# A helical minibinder against ribosome-binding factor A

The binder covered a face of ribosome-binding factor A from Myxococcota where helices meet a β-sheet, a largely hydrophobic surface bordered by loops and charged side chains.

Target sequence: MRRTLDLALAEASDERLLGAWVREVLPNPDVGRLRVVVEVGPEVDPDEVLGLLNAAQGHLRAEVAGAIHRKRTPDLMFQVVPRESGAGSREP

The starting minibinder had 68 residues in three helices: SPEEEIRALVELIERYISLLSPEQRENHERVMRRILGERSPEEAVSKLFALAFVAAVLARARARRQRQ

A model of the two together, with the target as the first chain:
């Protein structure tokens, strides 16, 4: 049942995901294990978005993997970061 | 073949990002172009897979909001 995943996405603020995008995809250390850096808006809690991405992995990985007919896909390790405002952070 | 997989992933990414905001689409297109410039087809496939996954999550969330 995909109901738990759909509920998690629906209950998570759509606003948190509407402002998110991939910044870069890096090998870690190779292409079988990737670090995916996702930027979110400054008011978004990165840990909440991280949880949504991890919760989605089971179902949506299979959907994408099916499109390319692969049985093995890279492990995805997400790093969610707040978007920088350009003024520089002064937080300790 | 890696070339066929790349083409399939690019098509899938384009479909997903067409549902996103202009800013989200622009940023994902930029990353996709960077990945496509890589010399290793296997590396490009792996990275495009990751990009497609995130685009799918975002597209589902945005499509649900706009219909509801």
């Amino acid at each position: 049942m995909r109901r738990t995943l759909d509920l998690a996405l629906a209950e998570a603020s759509d606003e948190r995901l509407l402002g998110a995008w991939v910044r870069e995809v890096l090998p870690n250390p190779d292409v079988g294990r990737l670090r995916v850096v996702v930027e979110v808006g400054p008011e978004v809690d990165p840990d909440e978005v991280l949880g949504l991405l991890n919760a989605a992995q089971g179902h949506l990985r299979a959907e994408v993997a099916g499109a390319i007919h692969r049985k093995r896909t890279p492990d995805l390790m997400f790093q969610v970061v707040p978007r920088e405002s350009g003024a520089g952070s002064r937080e300790p | 073949s890696p070339e066929e997989e790349i083409r399939a992933l690019v098509e899938l990414i384009e479909r997903y990002i067409s549902l996103l905001s202009p800013e989200q689409r622009e940023n994902h297109e930029r990353v996709m172009r960077r990945i496509l410039g890589e010399r290793s087809p296997e590396e490009a496939v792996s990275k495009l897979f990751a990009l497609a996954f995130v685009a799918a999550v975002l597209a589902r969330a945005r499509a649900r909001r706009q219909r509801q």

All structures and changes in binding described here came from computation, with nothing measured. Each variant was built on the template, the best design up to that point.

## 1. Glu5 to Phe, Gln24 to Leu

Changing Glu5 to Phe in helix 1 and Gln24 to Leu in helix 2 caused a large predicted loss of affinity. Phe5 still touched target Arg70 but could not keep the salt bridge. Leu24 traded hydrogen bonds to the backbone of target Leu17, Leu18 and Ala20 for nonpolar contact with Leu18 and Gly19, apparently a poor exchange.

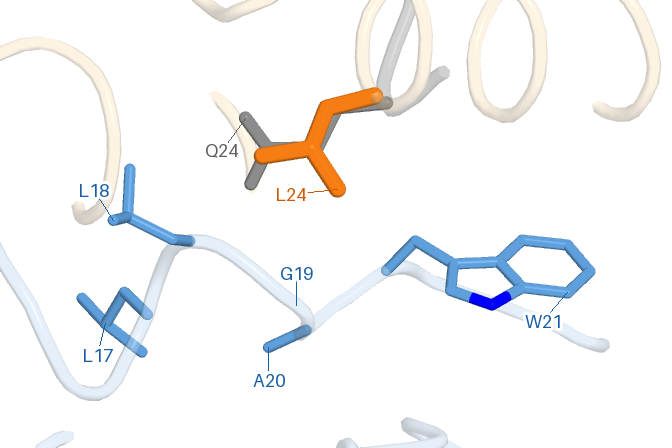
Gln24 to Leu beside target Leu17 through Trp21, with the old side chain gray, the new one orange and target residues blue. Only one of the repeated predictions is pictured each time, with dashes for its possible hydrogen bonds; a bond that most other predictions lack is treated as absent in the text.

## 2. Phe53 to Leu, Arg62 to Ala

Predicted affinity increased with Phe53 to Leu and Arg62 to Ala, both in helix 3. Leucine kept target Gln57, Leu60 and Leu76 while giving up Ala56, Arg61 and Phe78, and Ala62 lost a marginal contact with target Leu18. These thinner contacts did not explain the gain. The variant became the template.

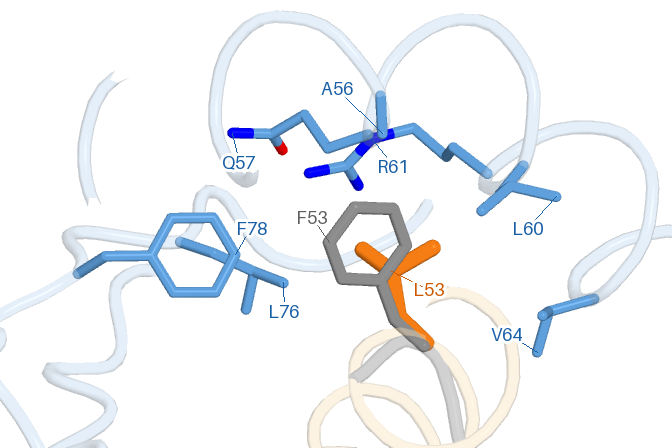
Phe53 to Leu among target Gln57, Leu60, Leu76 and Phe78.

## 3. Leu12 to Phe, Glu43 to Asn

Leu12 to Phe in helix 1, with Glu43 to Asn in helix 3, was predicted to destabilize the complex. The ring met the same target residues as leucine, Val64 and Ala67, while Asn43 let go of target Val31. The added bulk seemed to offer little compensation.

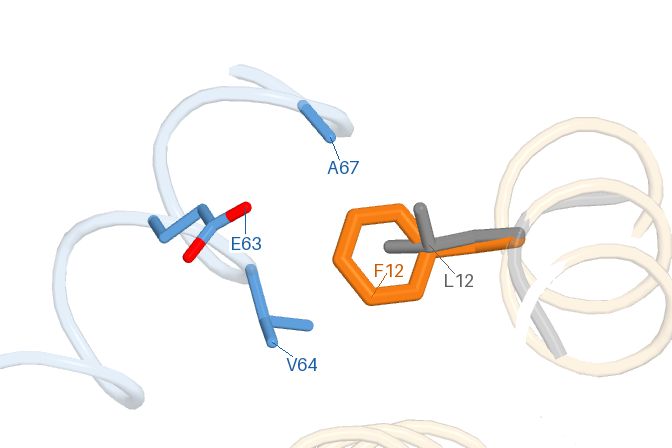
Leu12 to Phe beside target Glu63, Val64 and Ala67.

## 4. Asn27 to Ser, Phe49 to Gln

A predicted loss followed Asn27 to Ser in helix 2 and Phe49 to Gln in helix 3. Phe49 had nestled among target Arg61, Val64, Ala65, Thr73 and Pro74. Glutamine left Arg61 and Ala65, and its hydrogen bond to the target Arg72 backbone probably could not replace a buried ring. Position 27 switched its hydrogen bond from target Trp21 to the Val22 backbone, where binder His28 lost its own.

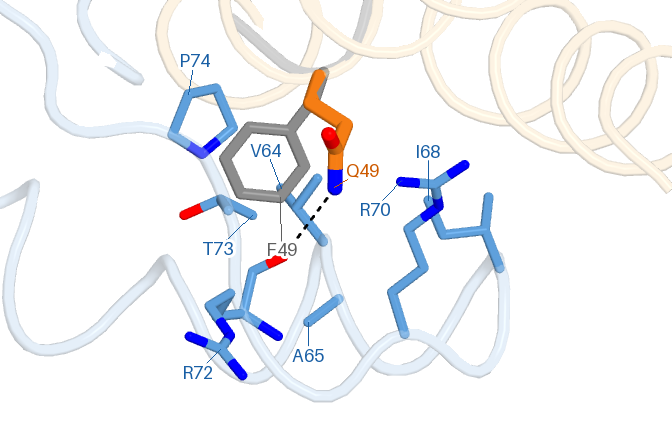
Phe49 to Gln near target Val64, Arg72, Thr73 and Pro74.

## 5. Arg34 to Ala, Ala50 to Gly

Arg34 to Ala in helix 2 and Ala50 to Gly in helix 3 left predicted affinity essentially unchanged, and the template stood. Arg34 had only grazed target Arg23 and Glu24, so had little to lose. Glycine loosened the contact with target Leu76, perhaps offset as binder Ser46 and Val54 reached target Pro74 and Val38, respectively.

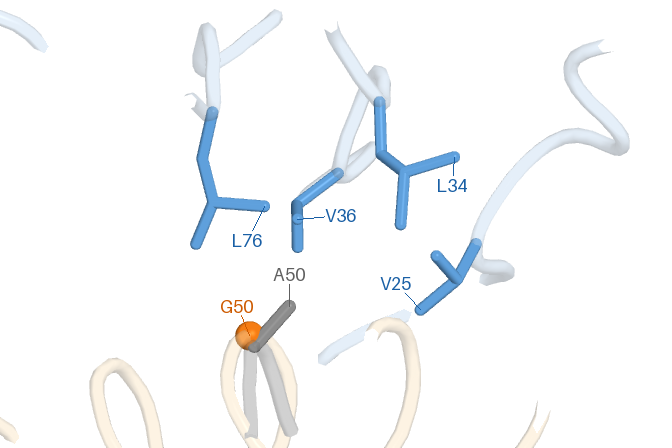
Ala50 to Gly facing target Val25, Leu34, Val36 and Leu76.

## 6. His28 to Val, Ser46 to Leu

With His28 to Val in helix 2 and Ser46 to Leu in helix 3, predicted affinity decreased. His28 had rested against target Trp21 and Val22 and hydrogen-bonded to the latter's backbone, whereas valine made no lasting contact. Leu46 reached target Pro74 but sacrificed serine's hydrogen bond to the target Val31 backbone.

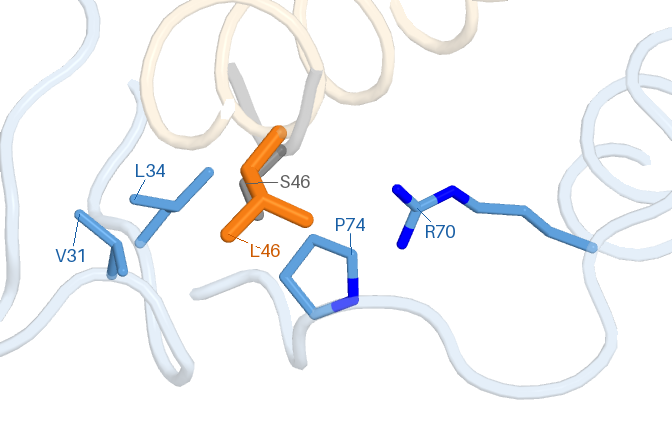
Ser46 to Leu near target Val31, Leu34, Arg70 and Pro74.

## 7. Leu9 to Phe, Leu53 to Phe

Combining Leu9 to Phe in helix 1 with the reversion of Leu53 to Phe made no appreciable difference to predicted affinity. Phe9 kept target Ile68 and added Arg70, while Phe53 recovered target Ala56, Arg61 and Phe78. Broader contact was evidently not enough, and neither substitution was retained.

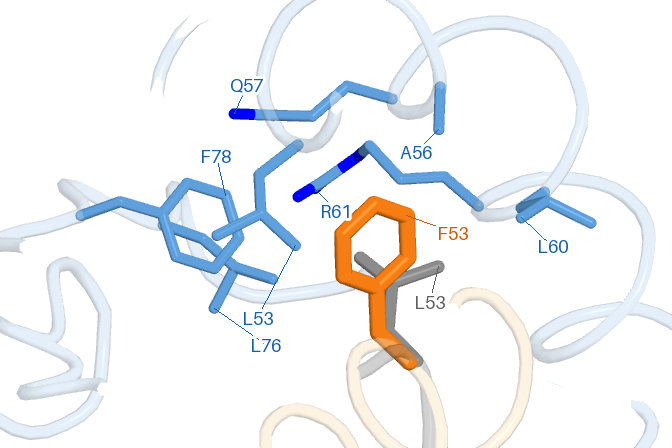
Leu53 to Phe among target Ala56, Leu60, Arg61 and Phe78.

## 8. Glu5 to Arg, Arg60 to Val

Predicted affinity decreased sharply with Glu5 to Arg in helix 1 and Arg60 to Val in helix 3. The binder could no longer be placed reliably, leaving its new contacts unknown. Glu5 had paired with target Arg70, so charge repulsion was plausible, though shortening Arg60, which had leaned on target Leu60, may also have mattered.

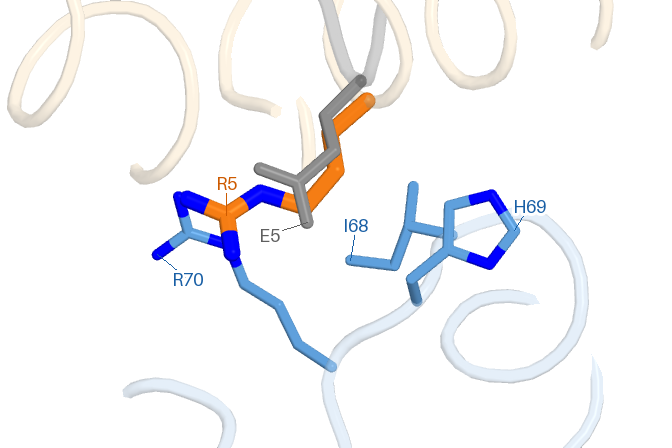
Glu5 to Arg near target Ile68, His69 and Arg70, with the variant superimposed on the template's pose.

## 9. Phe49 to Leu, Leu51 to Trp

Two helix 3 substitutions, Phe49 to Leu and Leu51 to Trp, gave a large predicted loss. The binding geometry was again uncertain. Leucine may have underfilled the ring's site between target Val64 and Pro74, or tryptophan may have been too bulky where Leu51 had met target Val22.

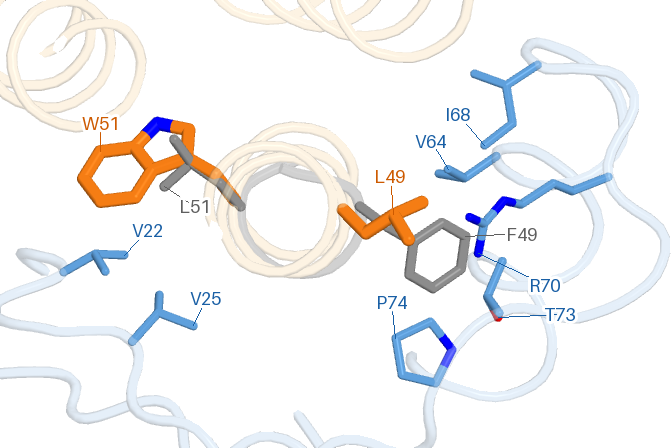
Phe49 to Leu and Leu51 to Trp with target Val22, Val64 and Pro74.

## 10. Val57 to Ala, Arg60 to Glu

Further along helix 3, Val57 to Ala and Arg60 to Glu were predicted to destabilize the complex. Alanine scarcely reached target Leu53, Ala56 and Leu60, which valine had covered. Glu60 hydrogen-bonded to target His59 but abandoned target Leu60, so both substitutions probably left this hydrophobic patch less buried.

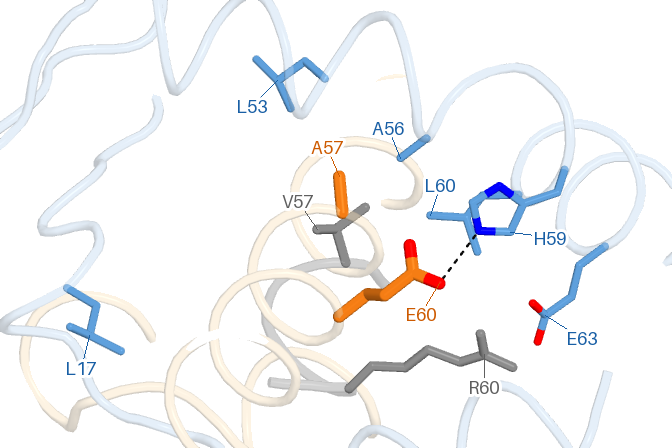
Val57 to Ala and Arg60 to Glu opposite target Leu53, Ala56, His59 and Leu60.

## 11. Ala50 to Ile, Leu58 to Val

A steep predicted loss accompanied Ala50 to Ile and Leu58 to Val in helix 3. Ile50 extended beyond target Leu76 to Val25 and Val36, while Val58 exchanged target Leu17 and Ala20 for Leu18. Binder Gln24 and His28 lost their respective hydrogen bonds to target Leu17 and Val22, suggesting that the repacking unseated helix 2.

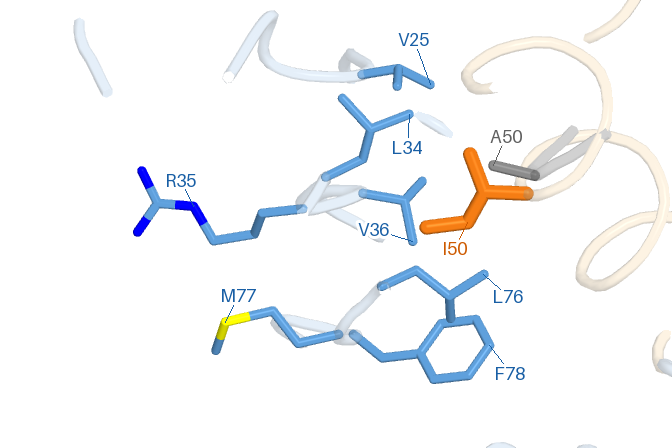
Ala50 to Ile against target Val25, Val36 and Leu76.

## 12. Glu42 to Gln, Phe49 to His

Glu42 to Gln and Phe49 to His, also in helix 3, greatly decreased predicted affinity. Gln42 lost only a faint contact with target Arg70. His49 lay against target Ile68, Thr73 and Pro74 but withdrew from Arg61, Val64 and Ala65. Like glutamine, it was probably too polar for this site.

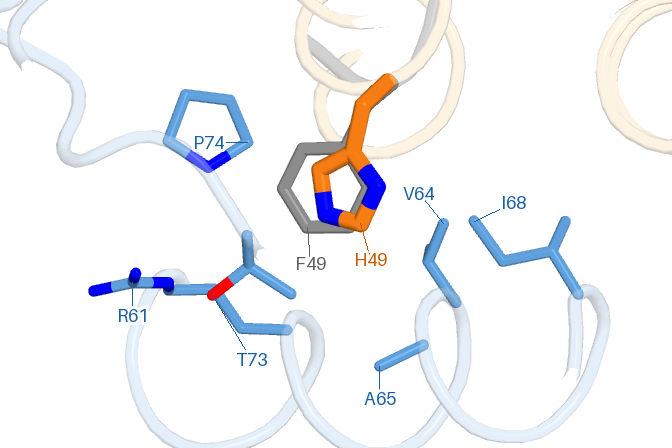
Phe49 to His among target Arg61, Val64, Ile68 and Pro74.

## 13. Val54 to Thr, Val57 to Ile

Val54 to Thr and Val57 to Ile, a turn apart in helix 3, were predicted to stabilize the complex. Threonine, shaped much like valine, preserved contact with target Val22 and Phe78. Isoleucine kept target Leu53, Ala56 and Leu60 and added Gln57. Fuller coverage there may have helped, although neither substitution was tested alone. Both entered the template.

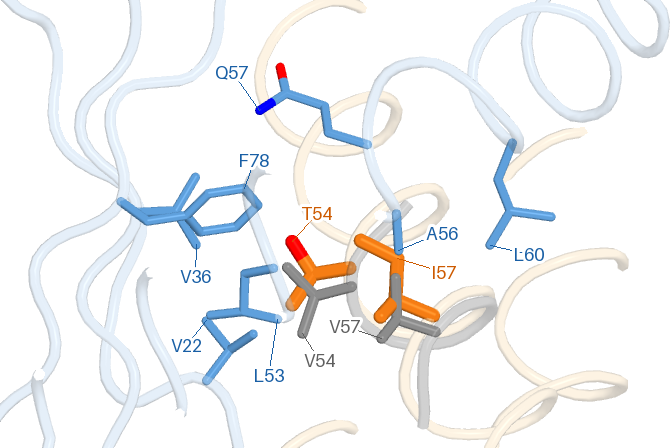
Val54 to Thr and Val57 to Ile with target Val22, Leu53, Gln57, Leu60 and Phe78.

## 14. Glu23 to Leu, Ala50 to Ile

Pairing Glu23 to Leu in helix 2 with Ala50 to Ile produced a predicted loss. Leu23 stayed on target Trp21, and Ile50 added target Leu34, Val36 and Pro74. However, binder Glu5 lost target Ile68 and His69, and binder Leu12 lost target Val64, as though the extra bulk had lifted helix 1.

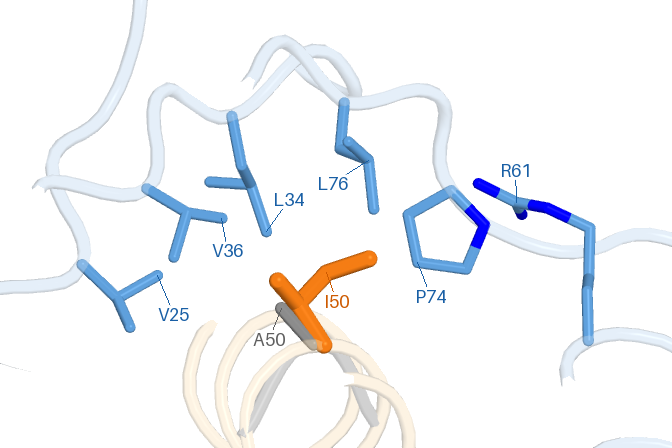
Ala50 to Ile near target Leu34, Val36, Pro74 and Leu76.

## 15. Glu23 to Tyr, Val31 to Ile

In helix 2, Glu23 to Tyr and Val31 to Ile decreased predicted affinity. Tyrosine remained against target Trp21, reached target Arg83 and hydrogen-bonded to both. Ile31, though, only brushed target Val22 and Arg23, where valine had sat closely, and binder Glu5 lost its bond to the target His69 backbone. These losses may have outweighed the new bonds.

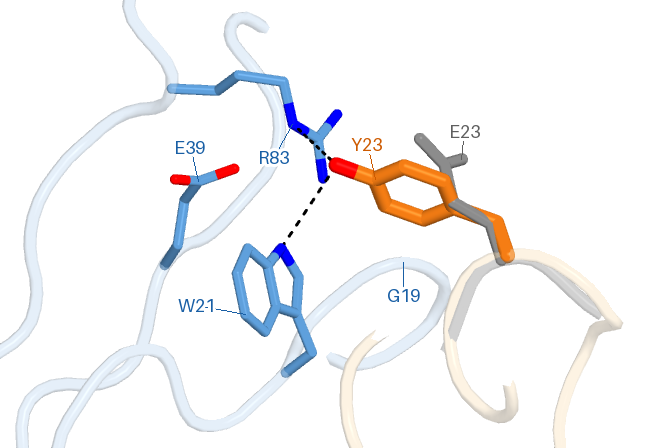
Glu23 to Tyr beside target Trp21 and Arg83.

## 16. Ala50 to Glu, Leu58 to Met

Ala50 to Glu and Leu58 to Met were predicted to destabilize the complex severely. In place of a methyl group, Glu50 put a charge against target Leu34 and Leu76, presumably at a high desolvation cost. Met58 retained target Ala20 but lost Leu17.

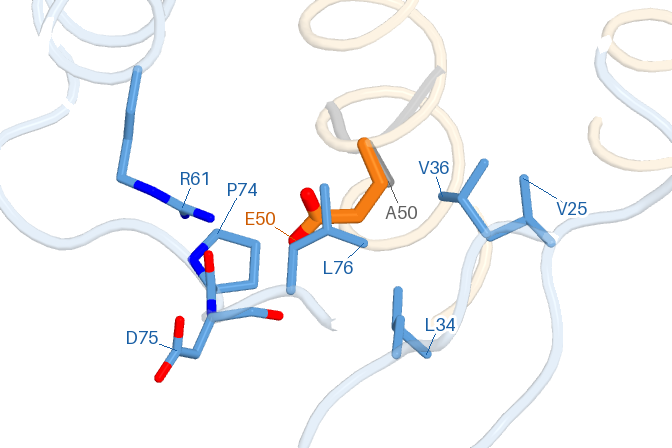
Ala50 to Glu facing target Leu34, Val36 and Leu76.

## 17. Ala56 to Val, Ala61 to Ile

The predicted loss from Ala56 to Val and Ala61 to Ile in helix 3 was large. Ala56 had skimmed target Leu60 and Val64, and Ala61 had fitted against target Asp14 and Leu17. The binder now shifted, bringing Val56 to target Leu5 and Ile61 to target Leu52. The original pose probably lacked room for one or both branched side chains.

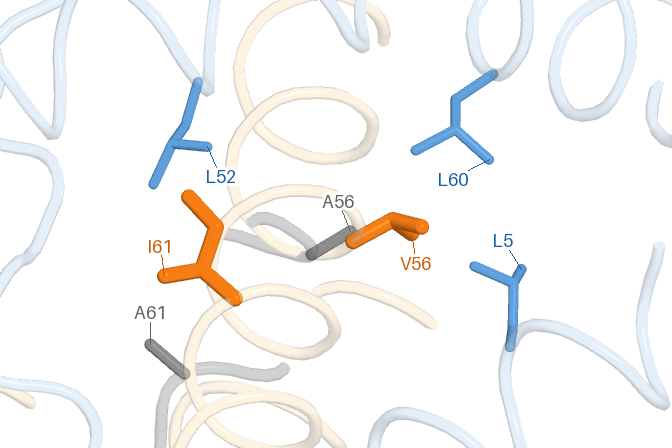
Ala56 to Val and Ala61 to Ile near target Leu5, Leu52 and Leu60, with the old binder superimposed on the new pose.

## What the target wants from a binder

The best design overall was variant 13, which carried Phe53 to Leu, Val54 to Thr, Val57 to Ile and Arg62 to Ala. Its predicted affinity exceeded that of the start, and its interface was modelled with confidence.

Final sequence: SPEEEIRALVELIERYISLLSPEQRENHERVMRRILGERSPEEAVSKLFALALTAAILARAAARRQRQ

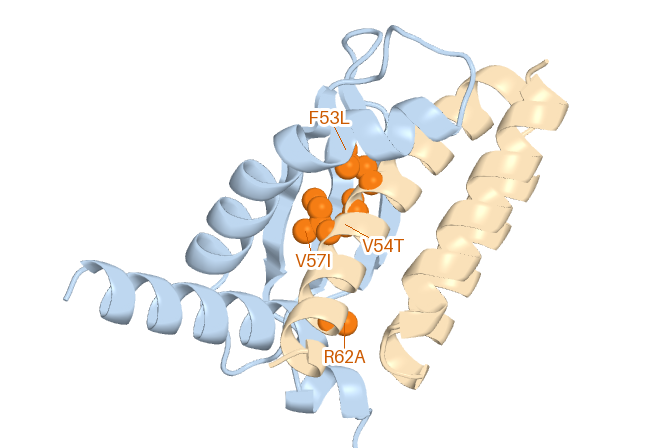
The final complex, with the target pale blue, the binder pale orange and side chains that differ from the start as orange spheres.

Because substitutions came in pairs, preferences at single positions remain inferences. Along binder helix 3, the predictions favored a well-fitted hydrophobic face: phenylalanine at 49 between target Val64 and Pro74, isoleucine at 57 against target Leu60, and leucines at 51 and 58. Position 53 accommodated leucine or phenylalanine, and 54 accepted threonine.

Around this core, they favored polar anchors: binder Glu5 paired with target Arg70, and binder Gln24 and His28 hydrogen-bonded to the target backbone from Leu17 to Val22. They argued against removing those anchors, placing smaller or polar residues at binder position 49, or burying a charge at 50. They also favored keeping 50, 56 and 61 small, even where a larger side chain could reach more of the target.